Target, a lipocalin-like domain-containing protein from Ectothiorhodospira mobilis: MPLLGCLSGCGPEAPLPHLGIWEVTRVVATEEGEEEADRKDALVGQRAVYTRHMAHFESMQCLRPQYTREPMPAGAGEPAVAGVEQAGSLQERIIISCRGKTLPPEQGGMLYLRDRDTLLMTWEGGILYLQRRSQGPSASY

Starting binder, a nanobody of 114 residues: QVQLVESGGGLVQVGGSLRLSCVVSGSLSSDDFIGWYRQAPGKRREMVADIFGDDYTFYAGSVKGRFTISRDNAKKTSYLQMNNVKPEDTGVYYCRLWGESEYWGQGTQVTVSS

Predicted complex (target, then binder):
């Protein structure tokens, strides 16, 4: 039950369900070939960290990211994940902007939340599946 | 006020080992990355290794398997163990603390000689 006027956390930060520490468990390339095998070996086990103050995955590093949550479009689905996930299986997408500039999808700028513990990320011509490893020390509840 | 002081740089032979230390003066949060970056002459500064919390580590591909980052929270210190060093590892190594804010050390020179 909230106190009159203001709670701890009053003026609260928007809920951000993707915060935490995530690990790549699977890579789905959108182009087939030798690069898919190499990409899978190189990226599986790599980790992404998202907090309110920073985002980090591989070469992508972003201080004070802006995260924009959007519901998944009804019906037609999302072209970037078409053929990777069934329409309706993803709950929402999250767009990452860094210093006022939207990160390109190929640099991890688009995330898709399937459930609390499964996240998809666009990365360099493919889709990465990530499993949550931790809420992180600063993850919001 | 946070300050970072690197130490342990110097001359090392190809194939040798060196251990860098970064002491944090002030607060160190488990919510921060503490990491090591390097800059060779004429090149941009690049990430070498980062550690988040107690044991979530990140490495550049060029150093994976050869370098190990760690942190000792009691001593407010990060270590970079550099093994099997190569000439391309030569450069100034900078400690970085980043999260809500970003801080850099002044750097320590590592020179790999044959």

The site lies mainly on target strands bearing I21, R47, V49, T51, M54, H56, F57, Q61 and L63, with H53, E58 and R64 in loops. The nanobody meets it with all three CDRs and some framework. Numbering is sequential along each chain and follows no antibody scheme. All structures and binding outcomes here are computed predictions, and none has been measured. Each trial mutates the baseline, the best binder so far.

Trial 1 makes F52V and F58L in CDR2 and W98D in CDR3. Binder F52 rests on target I21, V49, T51 and P137, binder F58 on target R47, V49 and H56, and binder W98 on target M54, H56, Q61 and L63. The variant ranks lower, with no reliable pose. Losing three aromatic rings and bringing a charge toward M54 and L63 probably sacrifices too much nonpolar contact.

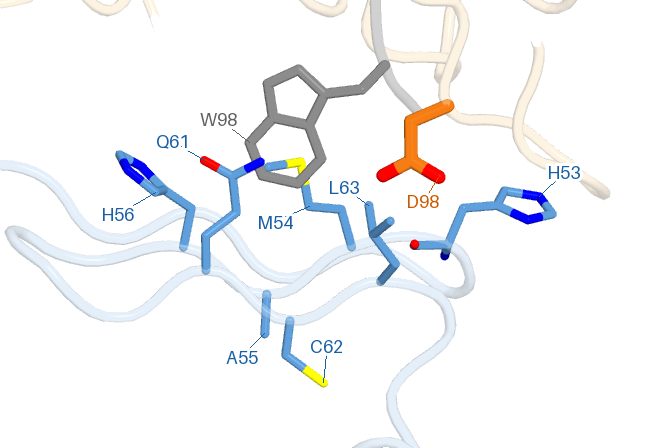
W98D near target M54, H56, Q61 and L63, with the old side chain gray, the new one orange and target residues blue. Each close-up shows one of several predicted models, with close polar atoms joined by dashes; the description keeps to bonds found in a majority of the models.

Trial 2 changes the same three aromatic residues through F52Y, F58L and W98L. It ranks higher and becomes the baseline. The pose shifts: Y52 keeps target I21, V49 and T51, L58 touches target H56, and L98 touches target H53. Binder Y56 gains a hydrogen bond to the target R47 backbone, while binder Y37 and R96 lose theirs to target Q61. Both trials contain F58L, so their difference lies at 52 or 98, plausibly in keeping a ring and avoiding a charge.

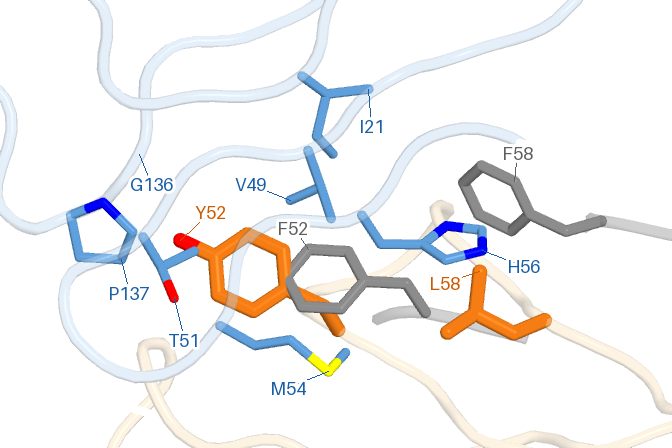
F52Y and F58L near target I21, V49, T51 and H56.

Trial 3 introduces F33Q, D55Y and G99S. In CDR1, F33 lies against target V49, T51, H53 and M54. Binder D55 grazes target I21 and R47, and the G99 backbone hydrogen-bonds to target H53 and R64. This design ranks far lower and cannot be placed with confidence. Glutamine may cover the largely nonpolar patch poorly, or serine may disturb the CDR3 backbone.

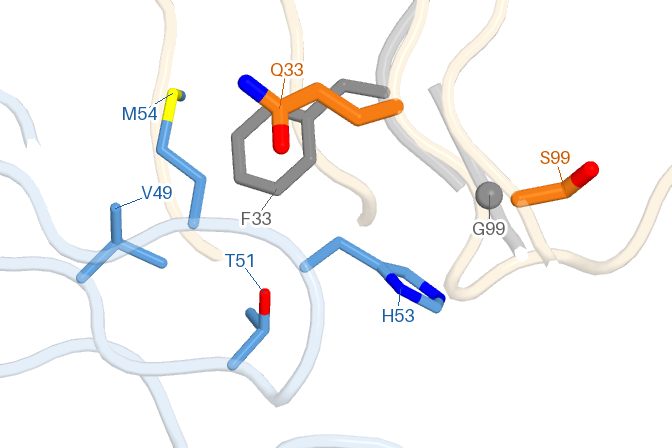
F33Q and G99S overlaid on the baseline pose, near target V49, T51, H53 and M54.

Trial 4 combines D31T, Y56R and S101D. Binder D31 touches target P137, and S101 only brushes target R64. In CDR2, Y56 contacts target I21, R47, A48 and V49, with hydrogen bonds to the R47 backbone and H56. The combination ranks far lower, its pose uncertain. One likely cost is placing a positive charge beside target R47 and the hydrophobic I21 and V49.

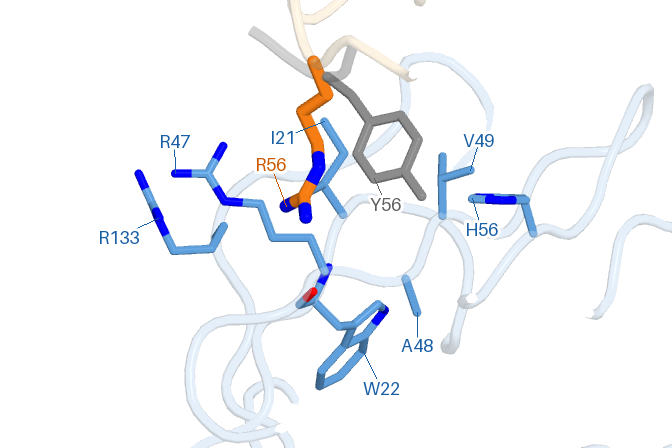
Y56R overlaid on the baseline pose, near target I21, R47, V49 and H56.

Trial 5 makes Y56F, which removes the tyrosine hydroxyl, together with E100F and S101Y. Binder E100 forms a salt bridge with target R52, leans on H53 and hydrogen-bonds through its backbone to R64, which S101 also skims. The result ranks far lower, and no convincing complex emerges. Two adjacent rings may crowd CDR3, though the lost polar contacts could also matter.

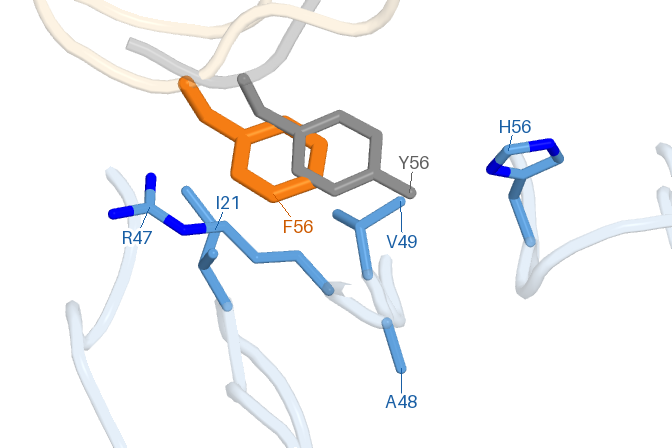
Y56F near target I21, R47, A48, V49 and H56.

Trial 6 joins Y56F to L98F and E102D. Besides the contacts of Y56, this affects L98, which rests on target H53, and E102, which hardly reaches target R64. Again the variant ranks far lower without a dependable pose. Phenylalanine may fit poorly at 98, but size alone is a weak explanation, since the starting design holds tryptophan there.

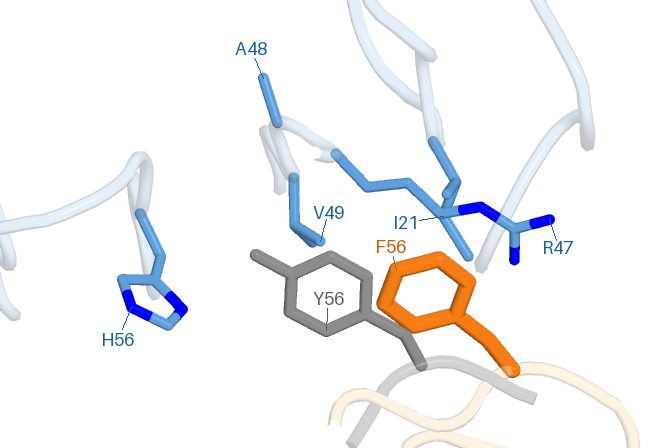
Y56F among target I21, R47, V49 and H56.

Trial 7 tests F33N, Y52M and S101W. The binder's F33 and Y52 both cover target V49 and T51, while S101 sits at the margin by target R64. These mutations rank far lower and leave the placement unresolved. Exchanging both rings for a small amide and a flexible chain probably uncovers the middle of the site.

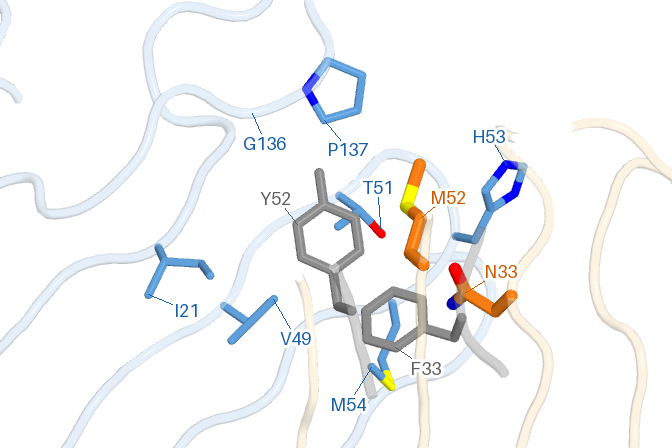
Y52M and F33N near target I21, V49, T51 and M54.

Trial 8 makes F33W, Y56F and S101G, altering the ring over target V49, T51, H53 and M54, the tyrosine beside target R47, and the serine near target R64. The design ranks higher, and all three mutations are carried forward. W33 covers target V49, T51 and M54 and hydrogen-bonds to T51, as an indole can and a phenyl ring cannot. F56 keeps target I21, R47 and V49, and the G101 backbone bonds to target R64. These new bonds may outweigh the loss of the tyrosine's bonds and of the salt bridge from binder E100. Y56F evidently need not be harmful, which casts suspicion on its partners in trials 5 and 6.

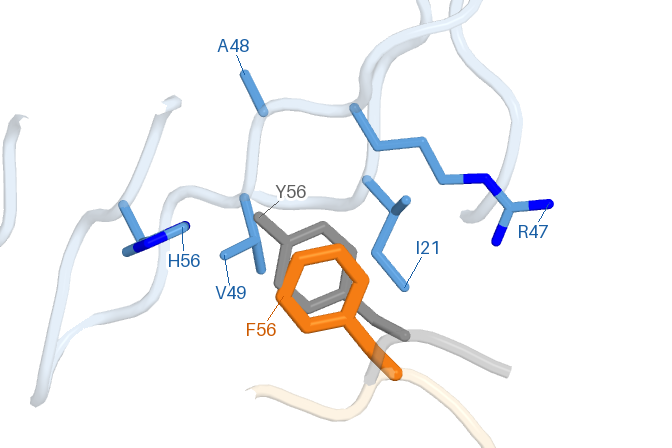
Y56F beside target I21, R47, A48 and V49.

Trial 9 makes D31N and restores two starting residues through F56Y and L58F. Binder D31 lightly touches target R52 and H53, F56 lies on target I21, R47 and V49, and L58 meets target H56. The variant ranks far lower, with no trustworthy pose. The contacts do not explain this, as Y56 and F58 coexist in the starting design.

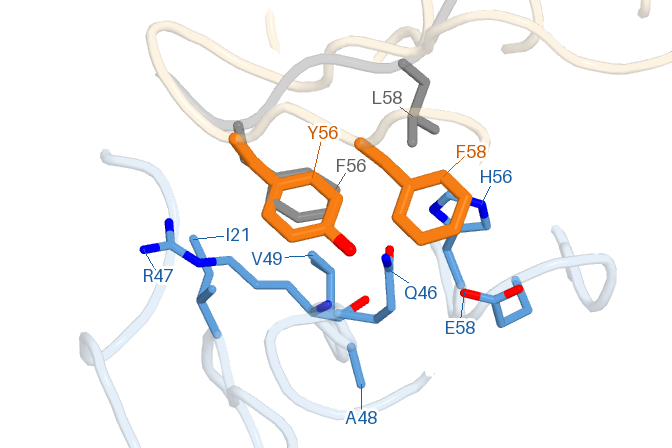
F56Y and L58F near target I21, R47, V49 and H56.

Trial 10 applies Y52L, R96K and E102D. Binder Y52 covers target V49 and T51, whereas R96 only grazes target M54 and L63, and E102 target R64. This set ranks far lower and finds no clear binding position. Y52L alters the most substantial contact, so leucine may be a poor substitute for a flat ring here.

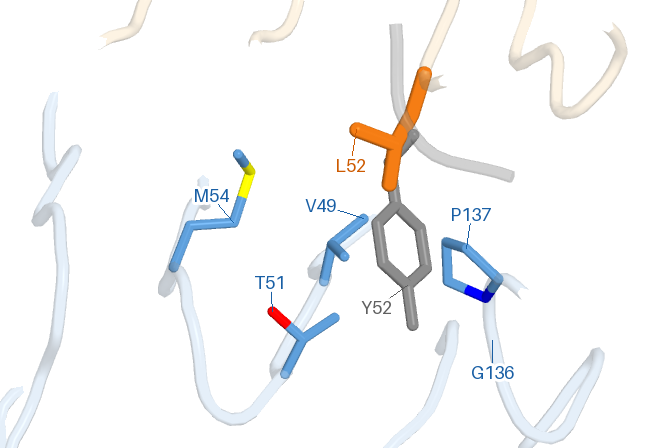
Y52L near target V49, T51 and M54.

Trial 11 brings in D31L, W33N and L58H. Binder D31 is peripheral, near target R52 and H53, W33 covers target V49 and M54 while bonding to T51, and L58 touches target H56. The design ranks far lower, and its pose is undetermined. Asparagine can hydrogen-bond, but it probably cannot replace the indole's broad surface.

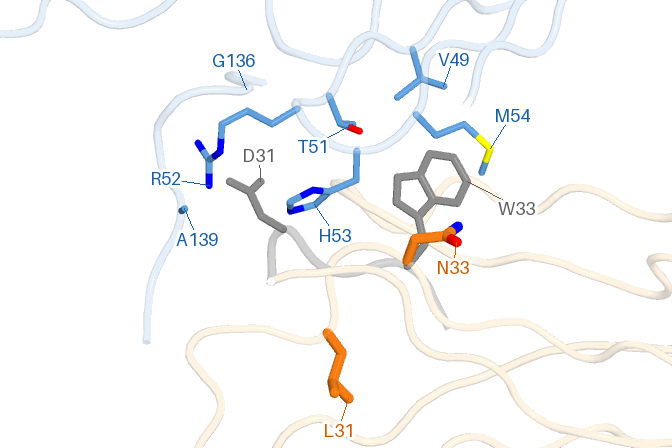
D31L and W33N overlaid on the baseline pose, near target V49, T51, R52, H53 and M54.

Trial 12 makes D32G, F56V and L58F. In CDR1, D32 scarcely touches target H53. Binder F56 rests on target I21, R47 and V49, and L58 on target H56 alone. The variant ranks higher and replaces the baseline. In a shifted pose, G32 has no lasting target contact, V56 keeps all three partners, and F58 spreads across target R47, V49, H56 and F57. Binder W33 and D50 now reach target H56, and binder Y37 regains its bond to target Q61. Since trial 9 also contains L58F, context matters: a compact valine may let the neighboring ring settle, although glycine's flexibility could contribute.

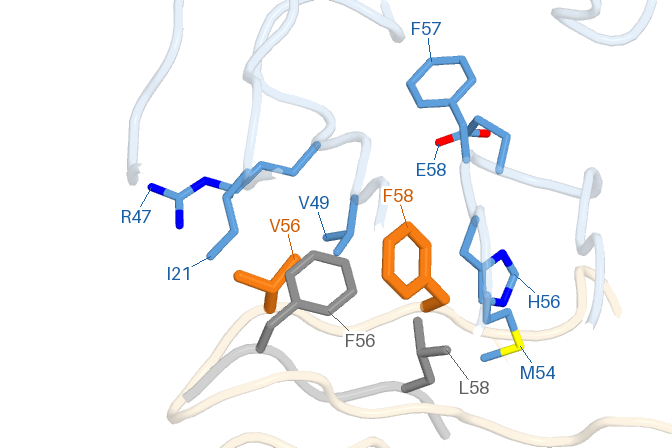
F56V and L58F near target I21, R47, V49, H56 and F57.

Trial 13 combines D31K, L98F and G101Y. Binder L98 now nestles against target H53, M54 and L63, while D31 and G101 make glancing contact with target Y141 and R64, respectively. The outcome is a far lower rank. The nanobody adopts a different pose, with F98 on target I95, T102, P105 and M110, Y101 on target K101, and K31 just reaching target E106. The added CDR3 bulk may no longer fit the original site.

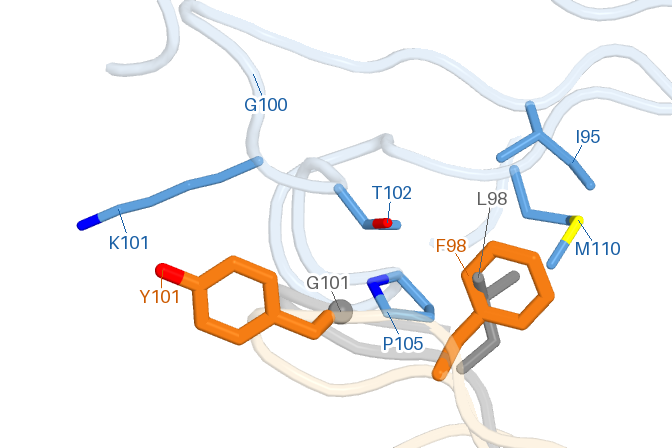
L98F and G101Y near target I95, K101, T102, P105 and M110, with the earlier binder overlaid on the variant's pose.

Trial 14 introduces W33D, F58I and E102D. Binder W33 spans target V49, T51, M54 and H56, F58 spans target R47, V49, H56 and F57, and E102 skims target L63 and R64. The variant ranks far lower and lacks a credible pose. Removing two broad rings and setting a carboxylate against nonpolar residues is the likely cost.

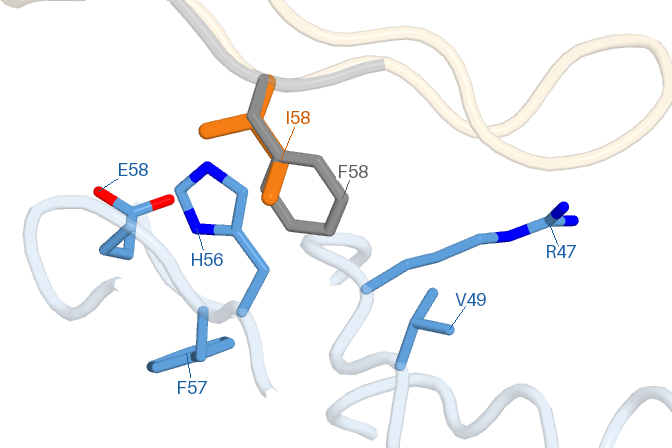
F58I overlaid on the baseline pose, near target R47, V49, H56 and F57.

Trial 15 makes Y52D, V56A and L98F. Binder Y52 and V56 share target I21 and V49, and L98 lies on target H53, M54 and L63. This design ranks far lower, with its position left in doubt. Aspartate and alanine probably strip away hydrophobic cover, and L98F may add to the penalty.

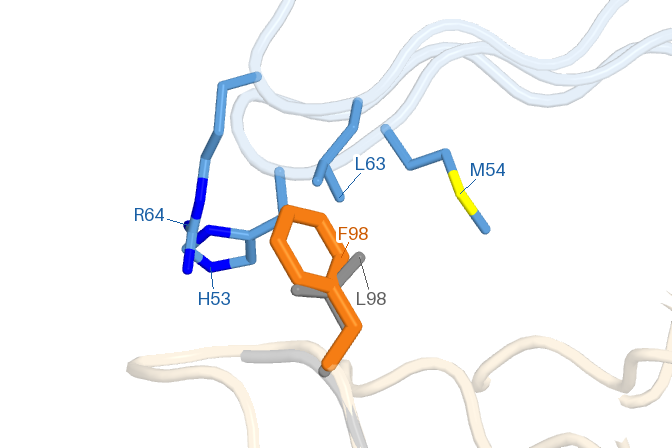
L98F overlaid on the baseline pose, near target H53, M54, L63 and R64.

The best design overall comes from trial 12. It carries D32G, F33W, F52Y, Y56V, W98L and S101G, ranks far higher than the start, and has a confidently predicted interface.

Final binder: QVQLVESGGGLVQVGGSLRLSCVVSGSLSSDGWIGWYRQAPGKRREMVADIYGDDVTFYAGSVKGRFTISRDNAKKTSYLQMNNVKPEDTGVYYCRLLGEGEYWGQGTQVTVSS

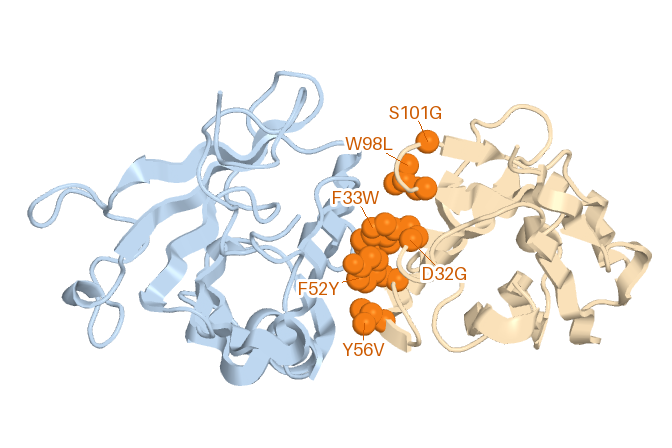
The whole final complex, with the target pale blue, the binder pale orange and side chains that differ from the start as orange spheres.

Because mutations come in groups, individual preferences remain inferences. The predictions favor aromatic rings at binder positions 33 and 52 over target V49 and T51, with W33 also hydrogen-bonding to T51. They favor a compact hydrophobic V56 against target I21, R47 and V49, paired with F58 reaching target H56 and F57. In CDR3 they favor leucine at 98 against target H53, M54 and L63, followed by G99 and E100, whose backbones bond to target R64, and a small residue at 101. Polar contacts complete the modelled interface: binder Y37 and D50 bond to target Q61, and framework K64 forms a salt bridge with target E58.

The predictions disfavor combinations that put small polar or charged residues at 33, remove the ring at 52, place arginine or alanine at 56, use aspartate or phenylalanine at 98, or add bulky rings at 100 and 101. Above all, they favor a binder that keeps the strand surface around target V49 covered and leaves the CDR3 backbone room to approach target R64.